Target, an HTH marR-type domain-containing protein from Alphaproteobacteria: MAKNVLPTISFAGLTELLGYQIRQAQTASFRDLAGPFRKLGITPGEFSLLTIIDANMDIRQLDLVRIYGLDKSTLSVAVNRLSDRGMIRRRRLPQDRRNQGLSLTDAGQDLLQTATRIVNDQEDRMKMVISPQELDVLMGALRRIAATLRER

Starting nanobody (VHH), numbered sequentially along the chain: QVQLQESGGGLVQAGGSLRLSCAASGRTSRLRLMGWFRQAPGKEREFVATVHLLLRPIVYADFVKGRFTLSRDNAKNMVYLQMNSLKPEDTAVYYCGAALTAPGYTDPGIYNYWGQGTQVTVSS

Predicted starting complex, target first:
């Protein structure tokens, strides 16, 4: 018999909350990315930012806040940090000289490519424990929850 | 600068299969999408299927209904469209398209480069 078994901690129904399970999965995902992303000098949020800028050349910070729902202060810090590293370029827009458009430099595109391989590896590992049918249902449910809560 | 070369078109009986190939050459490292569109005479170019070359999702037009499968060979910069259960309505010129950005998937205006097309003819 084991000498000193610690008491079992009760979660008092916490594990039955949808919000709790969403947070647990998100926290686990970010923790898994932490080591590899630390080597690249980026966070998961900065990966998302690079991805969005790559898809939308000359997007303004205003557009990122308004359209994509990114937090204004966090976005400003991330854009400045990536720009200082030479990963993002600012460009004057002919139709909006007060606001600059964002695009990736060649180095930013290389960084995104490397970071994407890390993310794809994690995606592969997560999908190994989920059937294709479960994945479809899960993605739909998460999208509906996010949309409903955003509409309030 | 990217060049796209399609192959694999031809004449096939209804219910048959064809596999289209698209080879990309040139400065392909910046591509984000590669996919297929088709155009029947007198009609606009219609989205068929595409893949995101970094993030990997594949998107199909609704009319595909599982009959076509897009796949890729990254080492060769190739995408393939396996077309099964072909119908006379699938008769068209099939174009490979490639895009430098991916703000969406299905609008042909997103695609910067096009091949010359390959004819697919499905007889009844």
């Amino acid at each position: 018999m084991a000498k000193n078994v610690l008491p079992t901690i009760s979660f008092a129904g916490l594990t039955e909350l949808l919000g709790y399970q969403i947070r647990q999965a998100q926290t686990a995902s970010f923790r898994d990315l932490a080591g590899p992303f630390r080597k690249l000098g980026i966070t998961p949020g900065e990966f998302s930012l690079l991805t969005i800028i790559d898809a939308n050349m000359d997007i303004r910070q205003l557009d990122l806040v308004r359209i994509y729902g990114l937090d204004k202060s966090t976005l400003s810090v991330a854009v400045n940090r990536l720009s200082d590293r030479g990963m993002i370029r600012r460009r004057r827009l002919p139709q909006d000289r007060r606001n600059q458009g964002l695009s990736l430099t060649d180095a930013g595109q290389d960084l995104l490519q490397t970071a994407t391989r890390i993310v794809n590896d994690q995606e592969d590992r997560m999908k190994m424990v989920i059937s294709p049918q479960e994945l479809d249902v899960l993605m739909g449910a998460l999208r509906r929850i996010a949309a409903t809560l955003r509409e309030r | 600068q990217v060049q796209l070369q399609e192959s694999g078109g031809g004449l096939v009986q209804a219910g048959g299969s064809l596999r289209l190939s698209c080879a990309a050459s040139g400065r392909t490292s910046r591509l984000r999408l590669m996919g297929w569109f088709r155009q029947a005479p007198g009609k606009e170019r219609e989205f068929v299927a595409t893949v995101h070359l970094l993030l990997r999702p594949i998107v199909y037009a609704d009319f595909v209904k599982g009959r076509f499968t897009l796949s890729r060979d990254n080492a060769k910069n190739m995408v393939y469209l396996q077309m099964n259960s072909l119908k006379p309505e699938d008769t068209a010129v099939y174009y490979c398209g490639a895009a430098l950005t991916a703000p969406g998937y299905t609008d042909p205006g997103i695609y910067n480069y096009w091949g010359q097309g390959t004819q697919v003819t499905v007889s009844s």

All structures and binding effects here are computed estimates that only experiments could confirm.

## Design 1: P103K

After P103K, the binder is predicted to match the starting design in affinity. Binder P103, in CDR3, only grazes target A55 and N56, and lysine does the same, so the added positive charge appears to find no partner. Elsewhere, binder L54 stops packing against target L112. The starting design remains the best design so far.

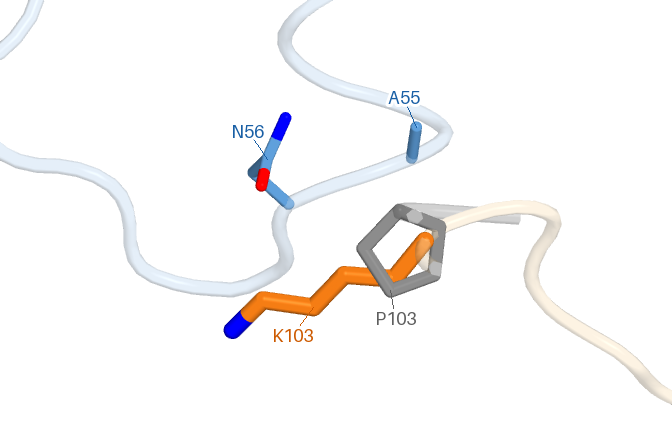
P103K beside target A55 and N56, with the old side chain in gray, the new one in orange and the target's residues in blue. Only one of the repeated predictions is pictured each time, with dashes for its possible hydrogen bonds; the text counts only contacts that most of the models share.

## Design 2: R30K and L55S

With R30K and L55S together, the binder's predicted grip on the target loosens sharply. In the starting design, binder R30 in CDR1 forms a salt bridge with target D106, and both hydrogen-bonds to and packs against target Q109. Binder L55, in CDR2, packs against target T51.

The variant cannot be placed reliably on the target, so its contacts are unknown. Lysine keeps the charge but lacks arginine's flat guanidinium group, while serine removes most of a hydrophobic side chain. Either could be responsible, and neither is kept.

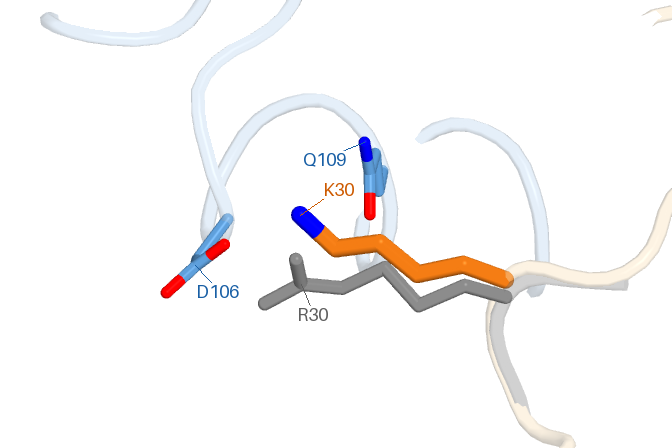
R30K near target D106 and Q109, with the variant laid onto the earlier design's pose.

## Design 3: L54Y

L54Y is predicted to be strongly affinity-reducing. Binder L54, in CDR2, packs against target L112, Q113 and T116, and its backbone hydrogen-bonds to target N120. With tyrosine, no dependable binding mode emerges. A plausible reading is that a long, rigid aromatic side chain does not fit where leucine lies against the target helix, and that making room would also disturb the backbone bond. L54 stays.

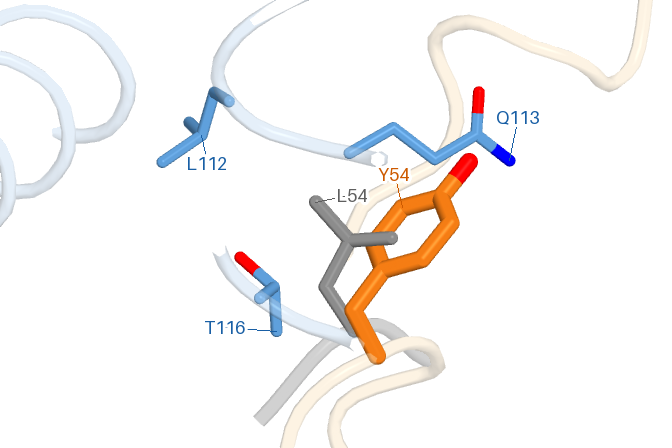
L54Y near target L112, Q113 and T116, with the variant laid onto the earlier design's pose.

## Design 4: R30H

Where R30H is made, the binder's predicted affinity falls. The mutation removes the arginine that engages target D106 and Q109, and the resulting pose is too uncertain to show what replaces those contacts. Histidine is shorter and mostly uncharged at neutral pH, so it probably cannot maintain the salt bridge to the aspartate. The starting design is still the best design so far.

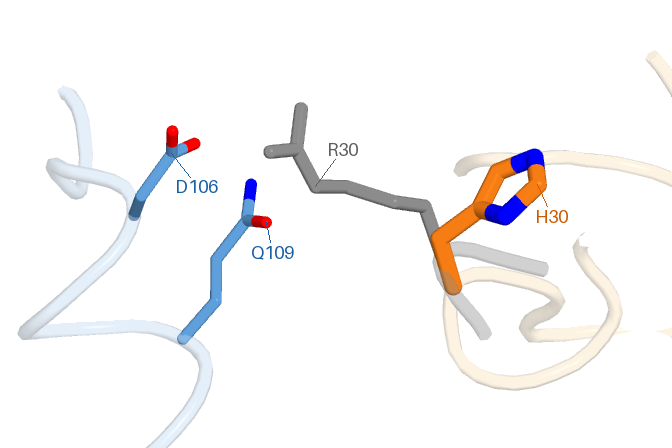
R30H with target D106 and Q109.

## Design 5: L54H

After L54H, the binder is expected to show a large loss in affinity relative to the starting design. No reliable pose is found, so nothing can be seen to replace leucine's packing on target L112, Q113 and T116. Histidine is smaller than tyrosine, but it too is a flat ring with polar atoms. The two results suggest that this patch prefers a branched aliphatic side chain to a polar ring. The mutation is dropped.

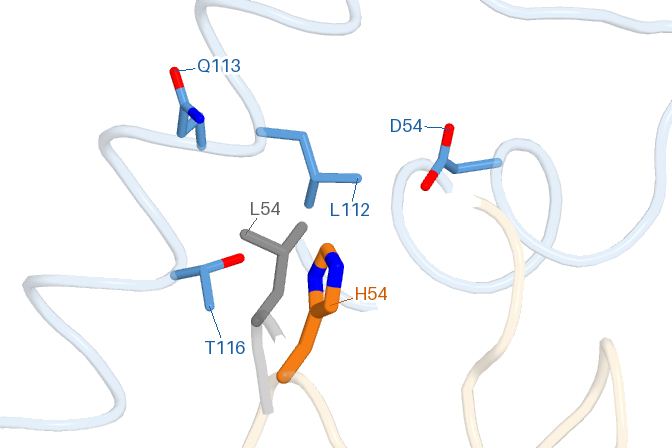
L54H with target D54, L112, Q113 and T116.

## Design 6: P57I and P103K

The modelled grip of the variant carrying P57I and P103K is tighter than that of the starting design. Binder position 57, in CDR2, has no stable contact with the target as either proline or isoleucine. Binder K103 brushes target A55 and N56, just as the proline does. The new interaction appears elsewhere: binder T101, in CDR3, hydrogen-bonds to the backbone of target A55.

Since P103K alone makes no predicted difference, the gain points to P57I, either by itself or in combination with the lysine. Proline restricts the backbone, so replacing it may let the loops settle differently, although the contacts at the mutated positions do not explain the result. Both mutations are carried forward, and this becomes the best design so far.

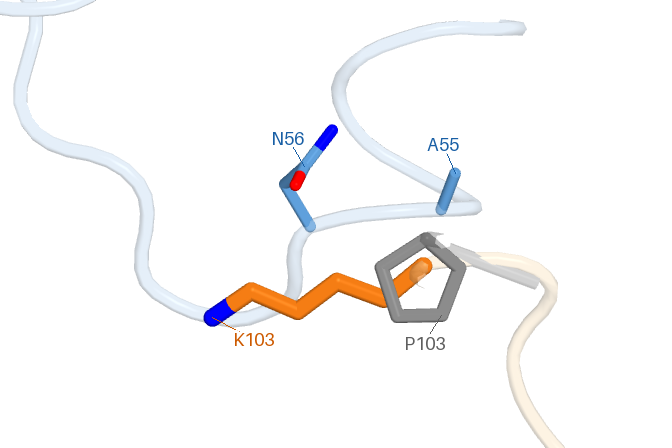
P103K with target A55 and N56.

## Design 7: L55F and K103E

The combination of L55F and K103E is computed to weaken binding greatly. In the best design so far, binder L55 lies in light contact with target F47, T51, T116 and N120, and binder K103 skims target A55 and N56. The variant has no trustworthy pose.

Phenylalanine may be too bulky for the space that leucine occupies. Glutamate reverses the charge at position 103, which could be unfavorable against a target surface that includes the acidic D54. The effects cannot be separated, and both mutations are discarded.

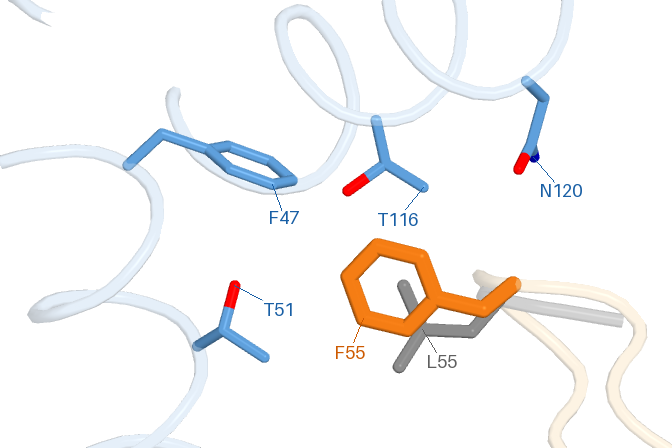
L55F with target F47, T51, T116 and N120.

## Design 8: R30G and R32G

Where R30G and R32G are made together, predicted affinity drops steeply. Before the change, binder R30 forms a salt bridge with target D106 and a hydrogen bond with target Q109. Binder R32, also in CDR1, packs against target D54 and forms a salt bridge with it.

Glycine has no side chain to make these contacts and also leaves the loop more flexible, and the variant finds no convincing position on the target. The result fits a role for CDR1 in pairing with the target's aspartates, but it does not show how much each arginine contributes. Both arginines stay.

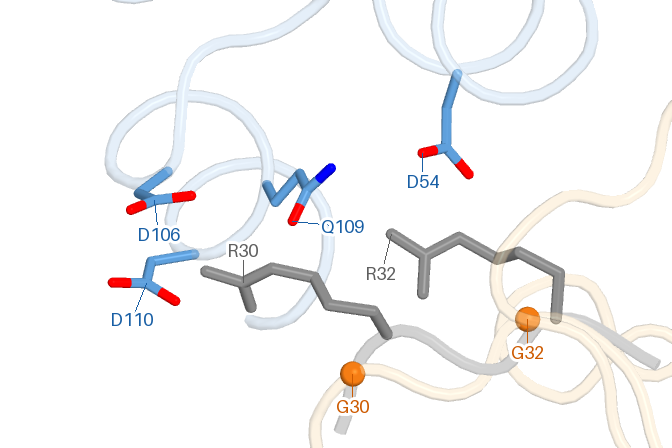
R30G and R32G with target D54, D106, Q109 and D110.

## Design 9: R56A

After R56A, the binder is predicted to lose much of its affinity relative to the best design so far. Binder R56, in CDR2, packs against target N120, hydrogen-bonds to that residue's backbone and forms a salt bridge with target D124. Alanine has neither the reach nor the charge for this, and the variant's placement is uncertain. As the only mutation here, it gives direct reason to infer that the arginine side chain anchors the binder to this helix. R56 is retained.

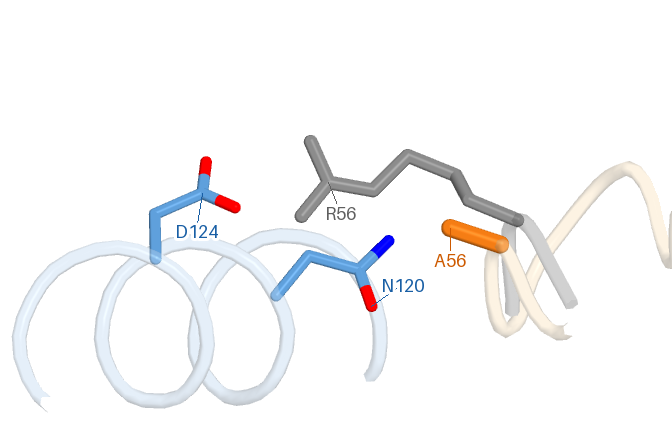
R56A with target N120 and D124.

## Design 10: L55I and R56Y

With L55I and R56Y, the binder's computed hold on the target slackens severely, and no reliable pose remains. Isoleucine is as hydrophobic as binder L55 but branches closer to the backbone, which could alter its fit beside target F47, T51, T116 and N120. Tyrosine is large and can hydrogen-bond, but it cannot replace the salt bridge from binder R56 to target D124.

Given R56A, losing the arginine could be enough to explain the result, so this design says little about isoleucine at position 55. Neither mutation is kept.

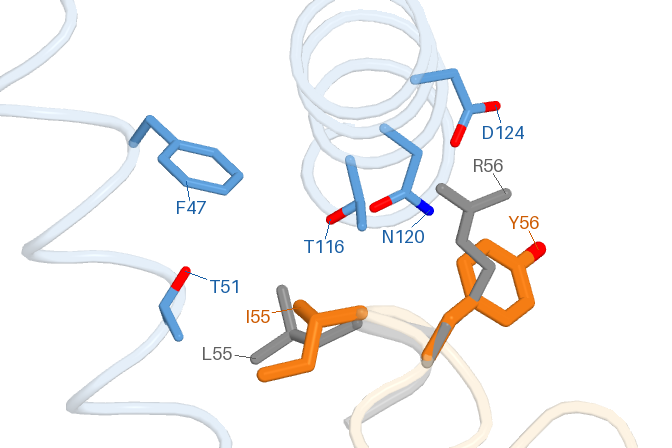
R56Y and L55I near target F47, T51, T116, N120 and D124, with the variant laid onto the earlier design's pose.

## Design 11: L55T

L55T is predicted to reduce affinity by a wide margin. Binder L55 makes only glancing contact with target F47, T51, T116 and N120, yet with threonine the complex can no longer be modelled with confidence. Such light contacts do not readily account for so large a loss. Leucine may shield a partly hydrophobic hollow or help shape CDR2, and the shorter, more polar threonine may do either job poorly. The best design so far is unchanged.

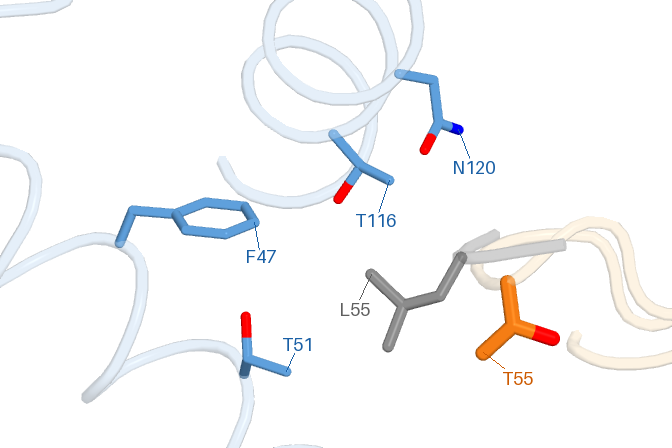
L55T with target F47, T51, T116 and N120.

## Design 12: L54H

Where L54H is made again, now alongside the retained I57 and K103, predicted affinity falls a long way. In this background, binder L54 packs only against target L112 and keeps its backbone hydrogen bond to target N120. Histidine again leaves the pose unresolved. The preference for leucine thus seems to hold even when its packing is less extensive, and L54 stays.

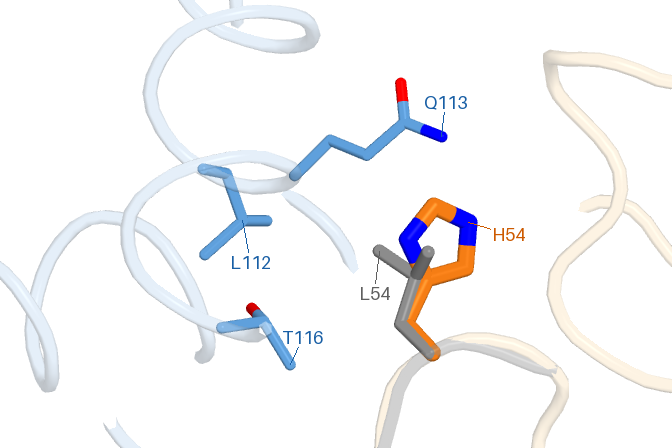
L54H near target L112, Q113 and T116, with the variant laid onto the earlier design's pose.

## Design 13: R56G

After R56G, the binder is expected to bind far more weakly than the best design so far. Glycine removes the side chain that lies along target N120 and pairs with target D124, and no credible pose is obtained. Extra loop flexibility may contribute, but alanine also fares badly here, so the simpler inference is that the long, positively charged side chain is what matters. The mutation is not carried forward.

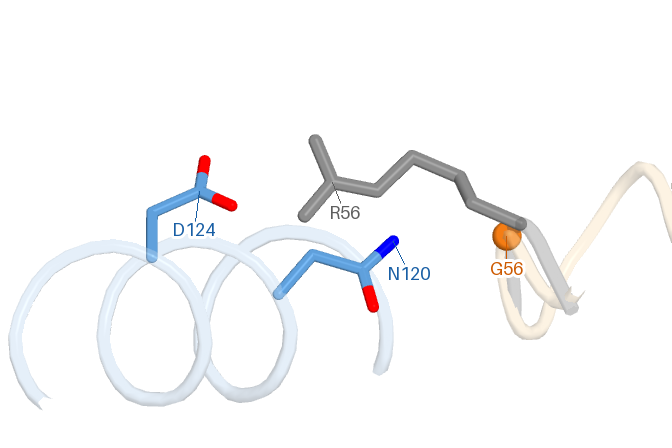
R56G with target N120 and D124.

## Design 14: L55Q

The predicted grip of the L55Q variant loosens greatly. Glutamine puts a polar amide where binder L55 rests lightly against target F47, T51, T116 and N120, and the variant cannot be positioned with any certainty. Glutamine is close to leucine in size, so lost bulk alone is an unlikely explanation. Together with L55T, this suggests that the position needs hydrophobic character. L55 is retained.

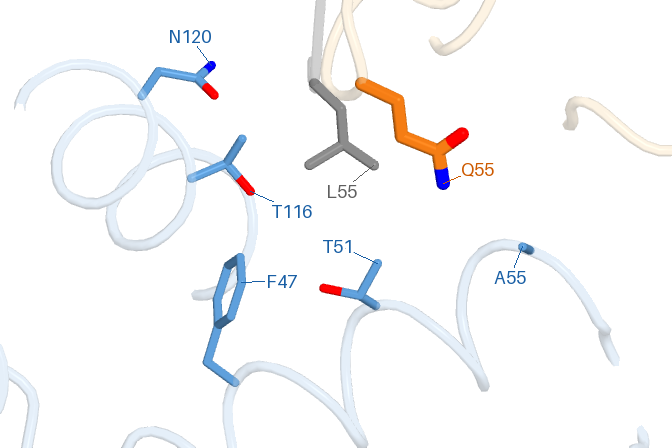
L55Q with target F47, T51, A55, T116 and N120.

## Design 15: T101A

T101A is predicted to be affinity-enhancing. Binder T101 hydrogen-bonds to the backbone of target A55, whereas alanine gives up that bond and only lightly touches target D54 and A55. The contacts alone do not explain the gain.

One possibility is that the hydrogen bond barely repays the cost of stripping water from the threonine hydroxyl, and that a small methyl group sits more easily against the target. The bond that appears in design 6 therefore seems dispensable. T101A joins P57I and P103K in the best design so far.

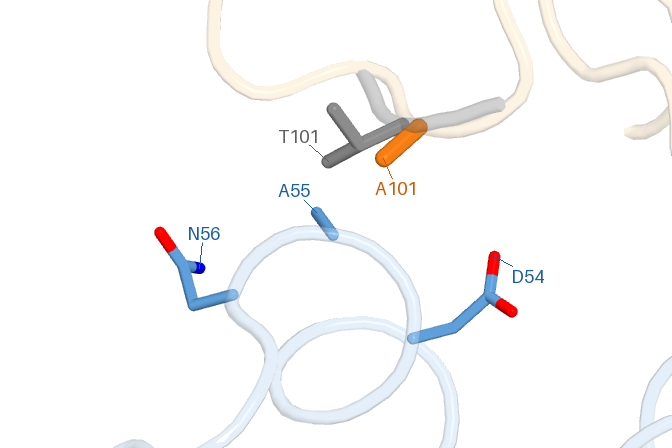
T101A with target D54, A55 and N56.

## Design 16: G104S

Where G104S is made, the binder's predicted affinity climbs above that of the best design so far. Binder position 104, in CDR3, makes no lasting contact with the target as either glycine or serine, so direct contacts offer no explanation. Serine allows fewer backbone conformations and may steady the loop in a shape suited to binding. The mutation is kept.

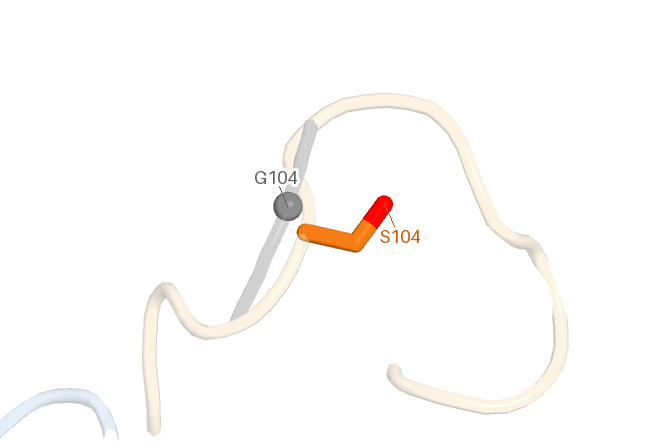
G104S, with no target residue close enough to be drawn.

## The resulting binder

Design 16 is the best overall, carrying P57I, T101A, P103K and G104S. It is predicted to bind far better than the starting design, and its interface is modelled with moderate confidence.

Final sequence: QVQLQESGGGLVQAGGSLRLSCAASGRTSRLRLMGWFRQAPGKEREFVATVHLLLRIIVYADFVKGRFTLSRDNAKNMVYLQMNSLKPEDTAVYYCGAALAAKSYTDPGIYNYWGQGTQVTVSS

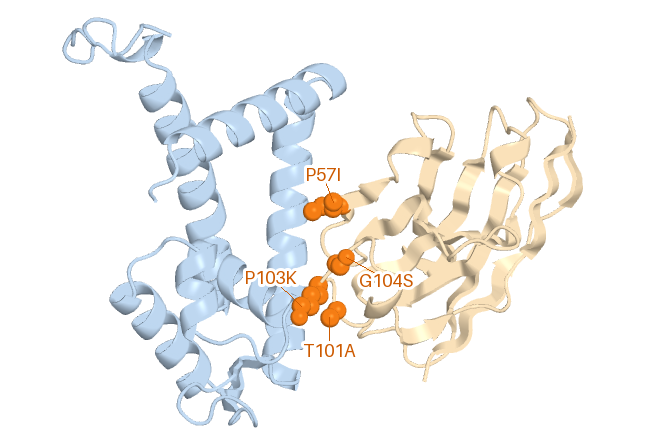
The whole final complex, with the target in pale blue, the binder in pale orange and the side chains that differ from the start as orange spheres.

## What this target wants

The predictions favor a binder that meets the aspartates on the target's helices with arginines. In the final model, binder R30 engages target D106 and Q109, binder R32 pairs with target D54, and binder R56 lies against target N120 and pairs with target D124. The case for arginine is strongest at position 56 and also has direct support at position 30, while R32 is only ever changed together with R30.

Leucine is favored at binder positions 54 and 55, even though the firm contact left from this pair in the final model is the backbone hydrogen bond from L54 to target N120. In CDR3, the predictions prefer a small nonpolar side chain at position 101, where alanine ends up packing against target A55. They also favor S104 and, in the presence of K103, I57, probably through effects on loop shape.

The changes to avoid, by these predictions, are shortening or neutralizing the arginines, placing polar rings at position 54, and putting polar side chains at position 55.